# Designing a minibinder against Xylocopa phospholipase A2

Target sequence: MHALRSSVLALWLCLHVSVRAWMTYRSANGLDEYEPEDRIIFVGTKWCGNGNVAEGPEDLGSLKETDACCREHDMCPDLIEAGQSKHGLTNTASYTRLNCACDEKFYNCLKNSSETGSGAVRFTYFTLLGTMCYRNEHPLICVKKGWFSCSKYELDQSQPKRYQWFDVSSNFAFPRMLT

Starting binder sequence: NPYIDALKSLVKQTRDAKEAGDKKGAHRFSHAMIPLSISTYLDHPELRAEVKALFHQWVEVIN

The predicted pose of the binder on its target:
């Protein structure tokens, strides 16, 4: 645990220190016109963040595996934009929420990569943001209680499927998304 | 708590930059906000709820 966290933090800090020195040089020498960002994008990617900065669908950053996962995720065909309603659901977040199939693919794509940035992106999206996804499914019912919450859920197949929200928190705390 | 104070400072600095019209400056705080949130979350389990709440506040500010 400490080794992974220390390595990730050290890499991000080194990248940010080097970027800061380079940006200071660029400002002093009139090179600011090439600085790209109206958008939050993970360092080394063009698709991992708020939209993309790619010049086309084949354009990936240096973290190619991580960025390809983000590109596919950005192309999810079933989504609800911030503040919008679809399927009888309203997305109250300030960011887009997706059909659970897209988030499940994204999780697995990032998990299967050994690239340095995939863990940070996965952690940020699924743990820190901890958003919700939606799908048409039988309601969940608690079948075993723990100390402060339900410890086990099952699908209640006696009720009809309906669109509903599911947590995408890391380690599938809310019925694992059937990975 | 110095880690929470640092995260609060990043949220405030991001908000101040957005209100000043400095979009590039506001977005660059992500380079500190994201790794500090990750490390604080992992290293300090007792702070996880507060780290997550501050990260969500930051997302609301930047969007």
């Amino acid at each position: 645990m400490h080794a992974l966290r220390s390595s990730v933090l050290a890499l991000w800090l080194c990248l940010h220190v080097s970027v800061r020195a380079w940006m200071t040089y660029r400002s002093a020498n009139g090179l600011d016109e090439y600085e790209p960002e109206d958008r939050i994008i993970f360092v080394g990617t063009k698709w991992c963040g708020n939209g993309n900065v790619a010049e086309g669908p084949e354009d990936l950053g240096s973290l190619k595996e991580t960025d390809a996962c983000c590109r596919e995720h950005d192309m999810c065909p079933d989504l609800i934009e911030a503040g919008q309603s679809k399927h009888g659901l309203t997305n109250t977040a300030s960011y887009t929420r997706l059909n659970c199939a897209c988030d499940e693919k994204f999780y697995n794509c990032l998990k299967n990569s050994s690239e340095t940035g995939s863990g940070a992106v996965r952690f940020t999206y699924f743990t820190l943001l901890g958003t919700m996804c939606y799908r048409n499914e039988h309601p969940l019912i608690c079948v075993k209680k723990g100390w402060f919450s339900c410890s086990k859920y099952e699908l209640d197949q006696s009720q009809p499927k309906r669109y509903q929200w599911f947590d995408v928190s890391s380690n599938f705390a809310f019925p694992r998304m059937l990975t | 708590n110095p880690y929470i104070d640092a995260l609060k400072s990043l949220v405030k600095q991001t908000r101040d930059a957005k209100e000043a019209g400095d979009k590039k400056g506001a977005h660059r705080f992500s380079h500190a906000m994201i790794p500090l949130s990750i490390s604080t979350y992992l290293d300090h389990p007792e702070l996880r709820a507060e780290v997550k709440a501050l990260f969500h506040q930051w997302v609301e500010v930047i969007n």

Nothing here has been assayed: all structures and effects on binding are model predictions.

## The target's Tyr95, Leu128–Leu129 and Val43

The first round tries Val59→Lys in helix 3 of the binder. Taken alone, this variant is predicted to bind far less tightly than the starting design.

Val59 rests against the target's Tyr95, whereas the lysine variant cannot be placed on the target with confidence. A long, charged side chain probably suits this spot less than a compact, nonpolar one. The starting design remains the template, the best design so far and the one to which each mutation is applied.

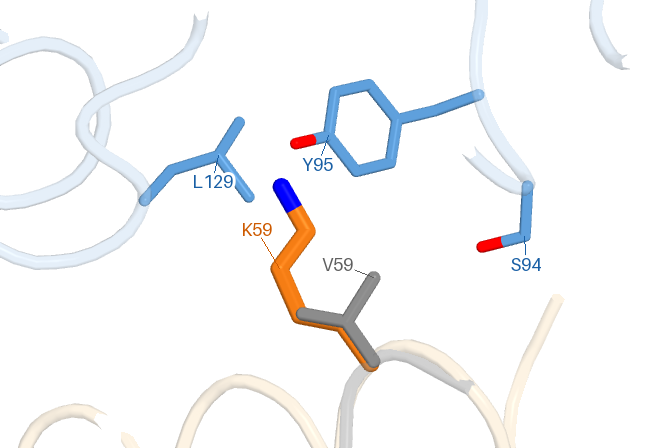
Val59→Lys laid onto the earlier pose, with the old side chain in gray, the new one in orange and target residues Ser94, Tyr95 and Leu129 in blue. Throughout, dashed lines are the polar contacts of just the one model drawn; a bond that most other predictions lack is treated as absent in the text.

For His56→Tyr, also in helix 3, the model expects binding to fall steeply. His56 hydrogen-bonds to the backbone of the target's Leu128 and Leu129 and lies against Leu129. With tyrosine, no reliable binding pose emerges. Its larger ring carries the polar group farther out, which may prevent it from making the same backbone bonds. The template keeps His56.

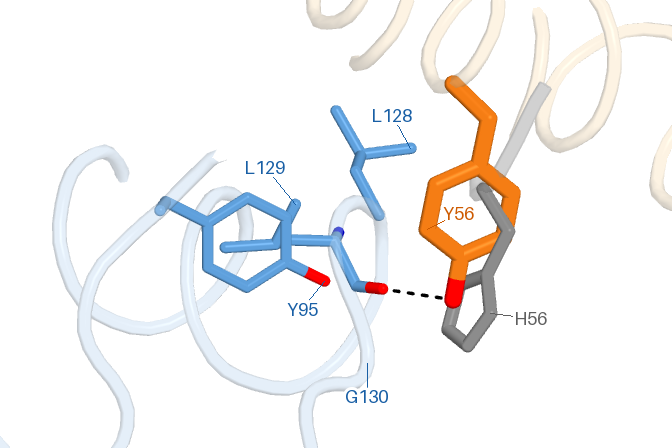
His56→Tyr beside target residues Tyr95, Leu128, Leu129 and Gly130.

With His31→Thr in helix 2, the predicted interaction is reinforced, and this variant becomes the template. His31 packs against the target's Val43, which the smaller threonine only grazes. The binder shifts: its Lys23 gains contact with the target's Glu37 and its Asn63 with the target's Ser94, while its His27 loses hydrogen bonds to the target backbone at Asp38 and Arg39. The benefit may come from this reseating more than from any contact of threonine itself.

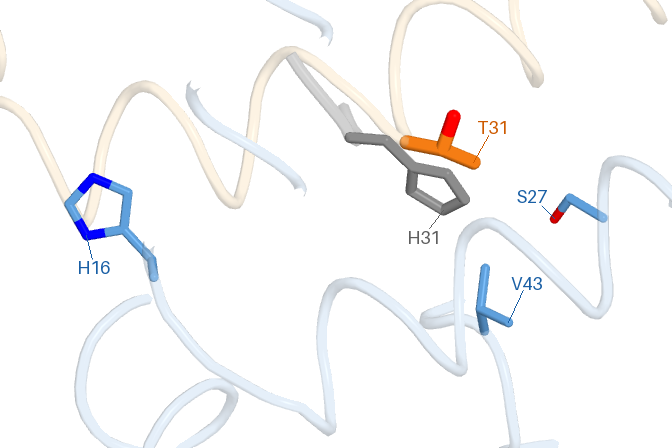
His31→Thr with target residues His16, Ser27 and Val43.

The next round tests Phe55→His in helix 3. Predicted affinity for the target worsens sharply, so Phe55 stays. Its ring sits against the target's Thr124, Leu128 and Leu129, a largely nonpolar patch, and the histidine variant has no dependable pose. Histidine is also a flat ring, but smaller and more polar, which suggests that ring shape alone is not enough here.

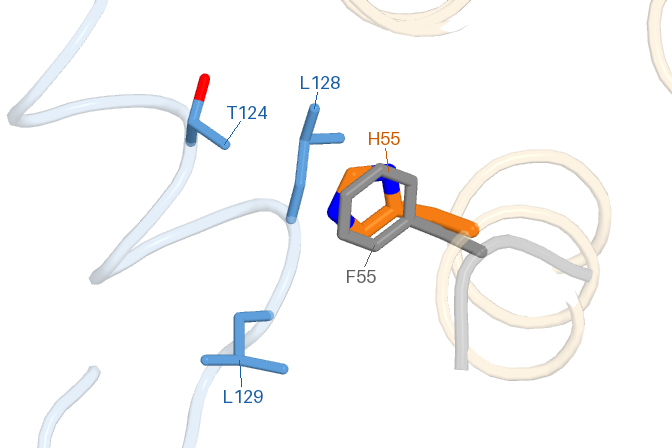
Phe55→His facing target residues Thr124, Leu128 and Leu129.

## The target's Glu37–Asp38 and Phe123

The Lys23→His variant, altered early in helix 2, has higher predicted affinity than the template and replaces it. Lys23 lies against the target's Glu37 and Asp38 without forming a salt bridge. His23 keeps the Glu37 contact and hydrogen-bonds to that residue's backbone and to Asp38. The pose also shifts, and the binder's Lys18 gains a salt bridge to the target's Asp38. Well-placed hydrogen bonds seem to be worth more at position 23 than a positive charge that is merely nearby.

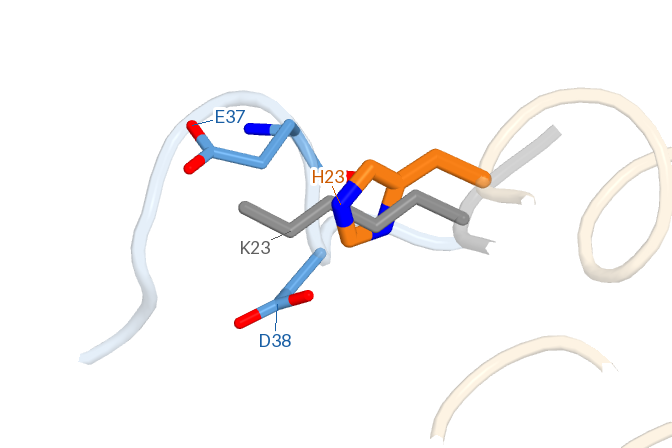
Lys23→His next to target residues Glu37 and Asp38.

Swap in Leu42→Gln, toward the other end of helix 2, and the design is expected to bind much like the template. Both side chains lean on the target's Phe123. The nonpolar stem of glutamine may be enough to stand in for leucine at this contact. With no clear gain, Leu42 is retained.

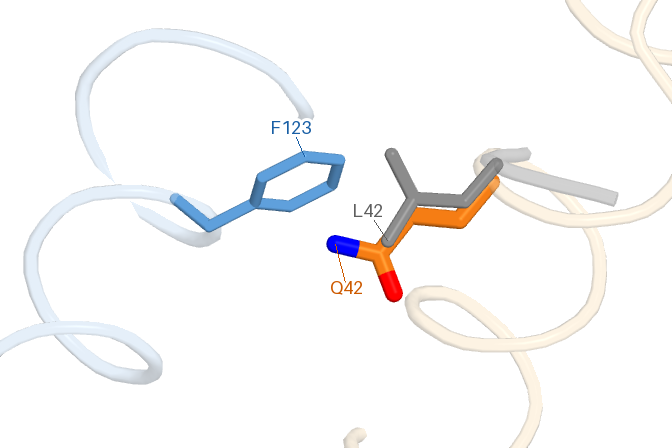
Leu42→Gln beside the target's Phe123.

On its own, Ala26→Met in helix 2 is predicted to leave binding about as tight as the template's. Alanine only brushes the target's Ile40, and methionine, despite its length, only brushes the target's Asp38 and Ile40. The added bulk thus finds no firm packing. The binder's Lys18 loses its salt bridge with little apparent cost, and the template is unchanged.

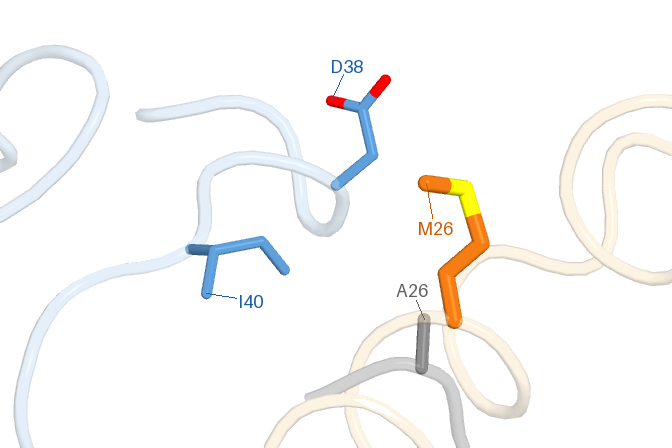
Ala26→Met near target residues Asp38 and Ile40.

For His23→Tyr, the model expects binding to fall. Histidine's hydrogen bonds to the target's Glu37 backbone and Asp38 disappear, and tyrosine makes only glancing contact with the target's Glu35 and Glu37. Together with the lysine comparison, this suggests that the position rewards histidine's particular reach and hydrogen-bonding geometry. His23 stays.

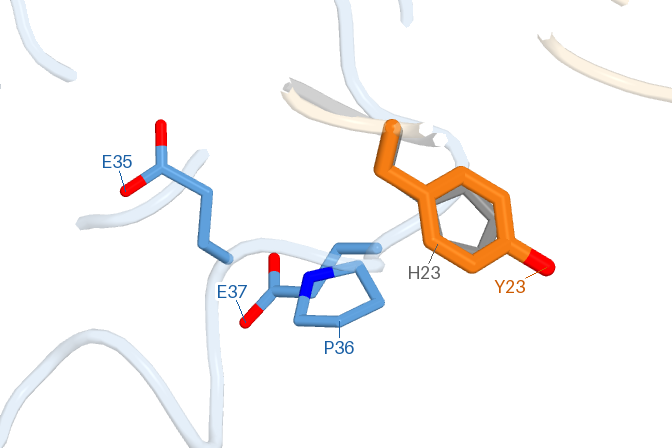
His23→Tyr near target residues Glu35, Pro36 and Glu37, with the old binder laid onto the new pose.

## The target's loops at Tyr34, Ser94 and Ile40

With Asn63→Gln at the binder's C-terminus, the modelled interaction is essentially undisturbed. Asn63 hydrogen-bonds to the target's Tyr34 and touches both Tyr34 and Ser94. Glutamine, the same amide on a longer stem, keeps only the Ser94 contact. The bond to Tyr34 therefore looks dispensable, though the mutation offers no advantage and is not carried forward.

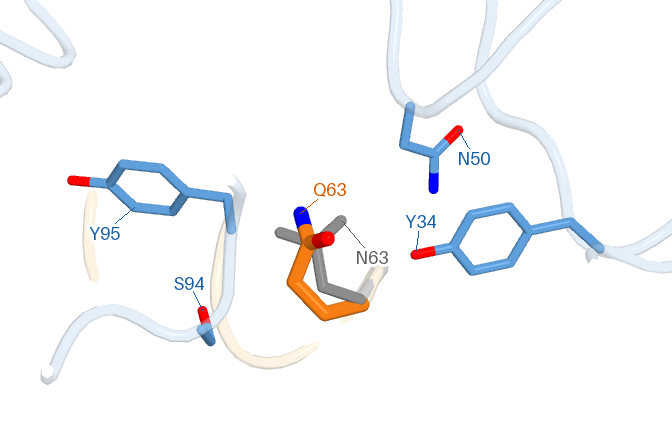
Asn63→Gln among target residues Tyr34, Asn50, Ser94 and Tyr95.

Next comes Asn63→Asp at the same position. Computed affinity is much worse, and the template keeps Asn63. Aspartate loses the hydrogen bond to the target's Tyr34 and scarcely reaches its Asn50, Ser94 and Tyr95. The binder moves, and its Glu60 no longer hydrogen-bonds to the target's Ser94. Since aspartate is close to asparagine in size and neutral glutamine is tolerated, the negative charge is the likely cause.

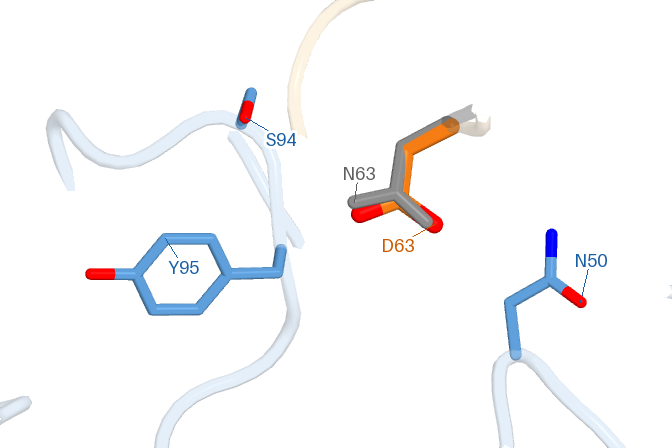
Asn63→Asp near target residues Asn50, Ser94 and Tyr95, with the old binder laid onto the new pose.

For the helix 2 variant Ser30→Leu, predicted affinity is far lower than the template's. Leucine contacts the target's Ile40 as serine does, but the pose changes and the binder's Trp58 loses its own packing against Ile40. A hydrophobic side chain would normally suit an isoleucine neighbor, yet here the extra volume may crowd out an existing partner. Ser30 stays.

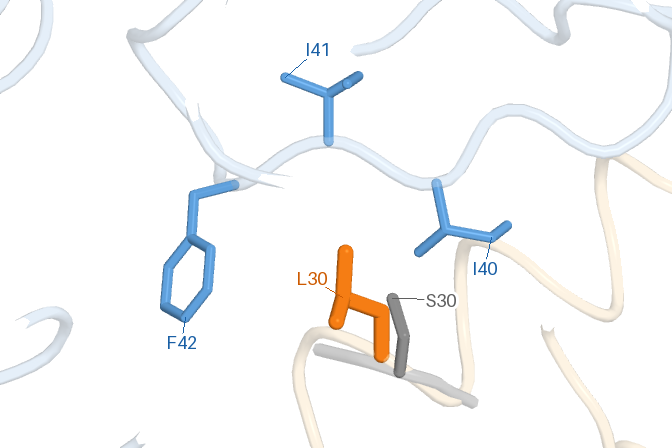
Ser30→Leu near target residues Ile40, Ile41 and Phe42, with the old binder laid onto the new pose.

## The target's helix from Ala120 to Leu129

Swap in Val51→Met in helix 3 and predicted binding ends up about where it was. Valine hardly reaches the target's Leu128, while the longer methionine packs against it, and the binder's Lys52 gains a hydrogen bond to the backbone of the target's Thr127. The contacts do not explain why these additions bring no benefit. The template retains Val51.

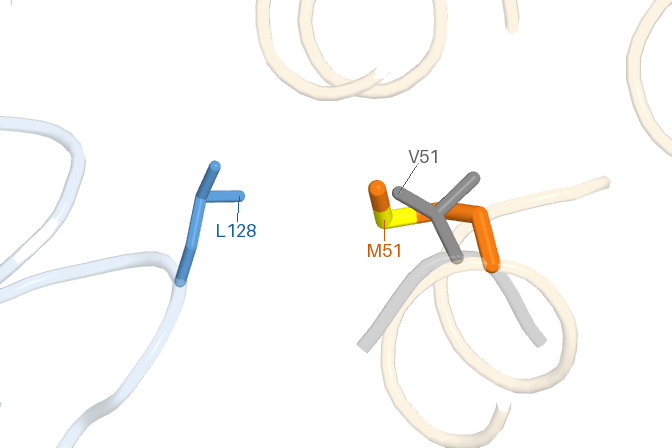
Val51→Met beside the target's Leu128.

Taken alone, the Phe55→Gly variant is expected to bind much less tightly than the template and is set aside. Glycine removes the whole side chain that covers the target's Thr124, Leu128 and Leu129, and the model finds no convincing placement for the binder. Lost nonpolar packing is the simplest explanation, although glycine's flexibility may also weaken helix 3.

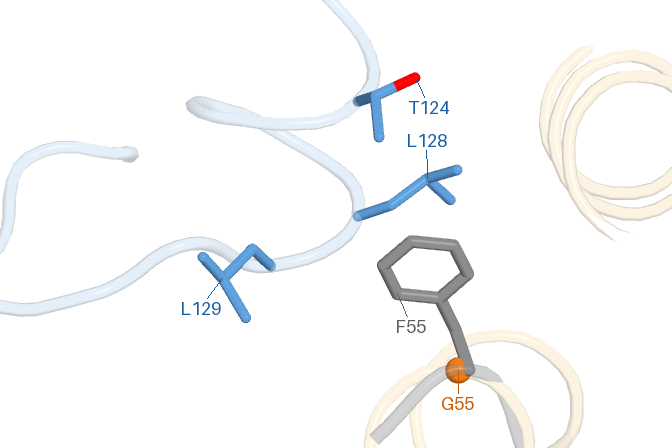
Phe55→Gly laid onto the earlier pose, with target residues Thr124, Leu128 and Leu129.

For Ser37→Ile in helix 2, the model expects a large fall in binding, so Ser37 stays. Both residues make only marginal contact with the target's Leu128, and the differences lie elsewhere. The binder's Ile38 trades the target's Ala120 for Val19, its Pro35 and Leu42 pick up the target's Met23 and Trp12 respectively, and its Lys18 loses the salt bridge. A bulky, branched residue may disturb how helix 2 packs, but the local contacts do not account for the drop.

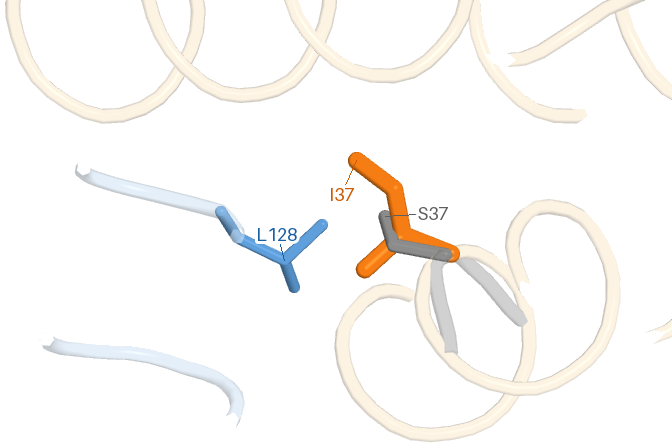
Ser37→Ile near the target's Leu128, with the old binder laid onto the new pose.

## The target's Ile40–Val43 loop and Leu128–Leu129

With Ser30→Tyr, the predicted interaction is severely undermined. Tyrosine keeps serine's contact with the target's Ile40, and adds packing against its Ile41 and a hydrogen bond to that residue's backbone. Elsewhere, the binder's Ser37 settles against the target's Leu128, while the binder's Ile62 loses its backbone hydrogen bond to the target's Asn50.

These changes do not readily explain so large a loss. Since leucine also fares badly, position 30 probably has little room for bulk, even when that bulk makes new contacts. The template keeps serine.

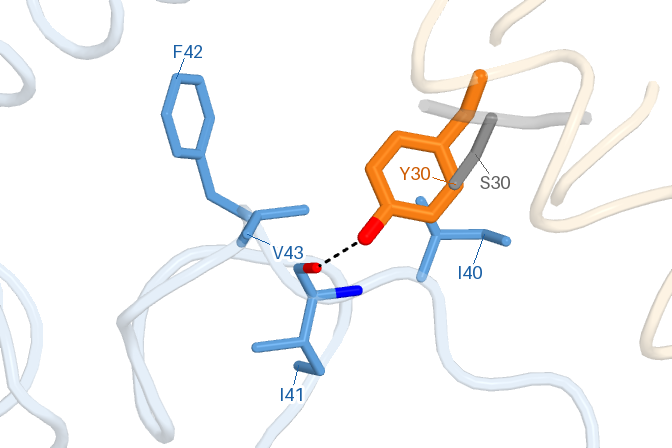
Ser30→Tyr alongside target residues Ile40, Ile41, Phe42 and Val43.

The next round tests Phe55→Met. Modelled affinity worsens greatly, and Phe55 is kept. Methionine still touches the target's Leu128 and Leu129 but misses Thr124, and the pose shifts. The binder also loses the His56 hydrogen bond to the target's Leu128, the Asn63 contact with the target's Ser94, and the Lys18 salt bridge. Read alongside histidine and glycine, this suggests that the patch needs a side chain that is broad and rigid as well as nonpolar.

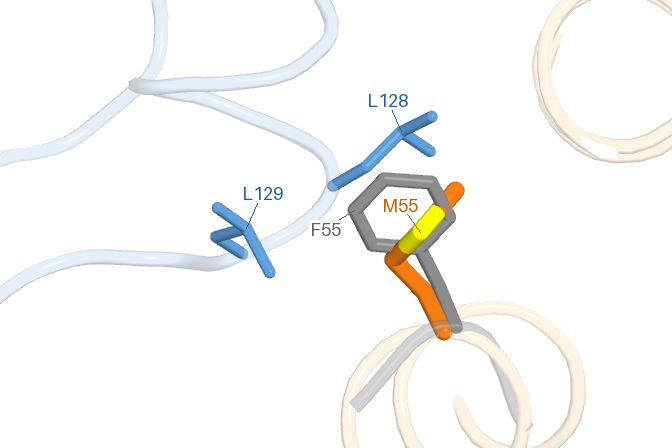
Phe55→Met near target residues Leu128 and Leu129, with the old binder laid onto the new pose.

The His27→Gln variant, in helix 2, has higher predicted affinity than the template and takes its place. In the outgoing template, His27 only skims the target's Arg39, Ile40 and Ile41. Glutamine forms a hydrogen bond to the Ile41 backbone, perhaps because its flexible amide can reach where the ring cannot. The binder's Lys18 again loses its salt bridge to the target's Asp38, further evidence that this pairing is not essential.

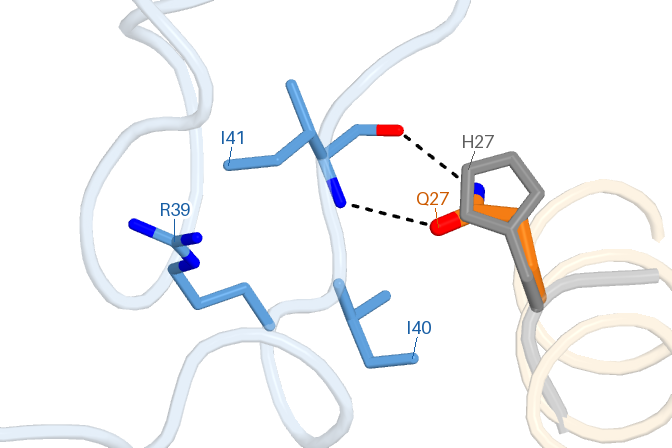
His27→Gln beside target residues Arg39, Ile40 and Ile41.

## The whole interface

The best design overall carries Lys23→His + His27→Gln + His31→Thr and is predicted to bind far better than the starting design, with a confidently modelled interface.

Final binder sequence: NPYIDALKSLVKQTRDAKEAGDHKGAQRFSTAMIPLSISTYLDHPELRAEVKALFHQWVEVIN

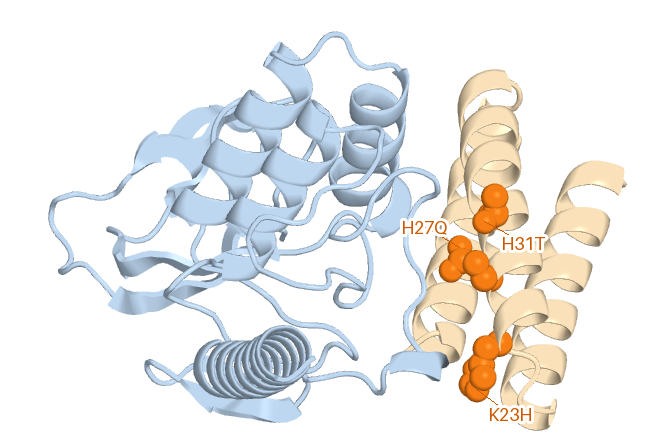
The final complex, with the target in pale blue, the binder in pale orange and the side chains that differ from the start as orange spheres.

The predictions favor a binder whose helix 3 anchors on the target's Leu128–Leu129 patch. That means a broad nonpolar ring at binder position 55, a histidine at 56 to hydrogen-bond to the target backbone, and a compact nonpolar residue at 59 against the target's Tyr95. The binder's Ile38 and Tyr41 extend the packing over the target's Phe123, its Ile34 meets the target's Phe42, and its Trp58 and Ile62 cover the target's Ile40, although no round tests these residues.

Along helix 2, the predictions favor modest polar side chains. The binder's His23 and Gln27 hydrogen-bond to the target backbone at Glu37 and Ile41, while its small Ser30 and Thr31 fit against the target's Ile40 and Val43. A neutral amide suits binder position 63, and positions 26, 42 and 51 tolerate the replacements tried without gaining from them.

The changes the model disfavors in the binder are bulky residues at 30 or 37, tyrosine at 23 or 56, lysine at 59, aspartate at 63, and every replacement tried for Phe55.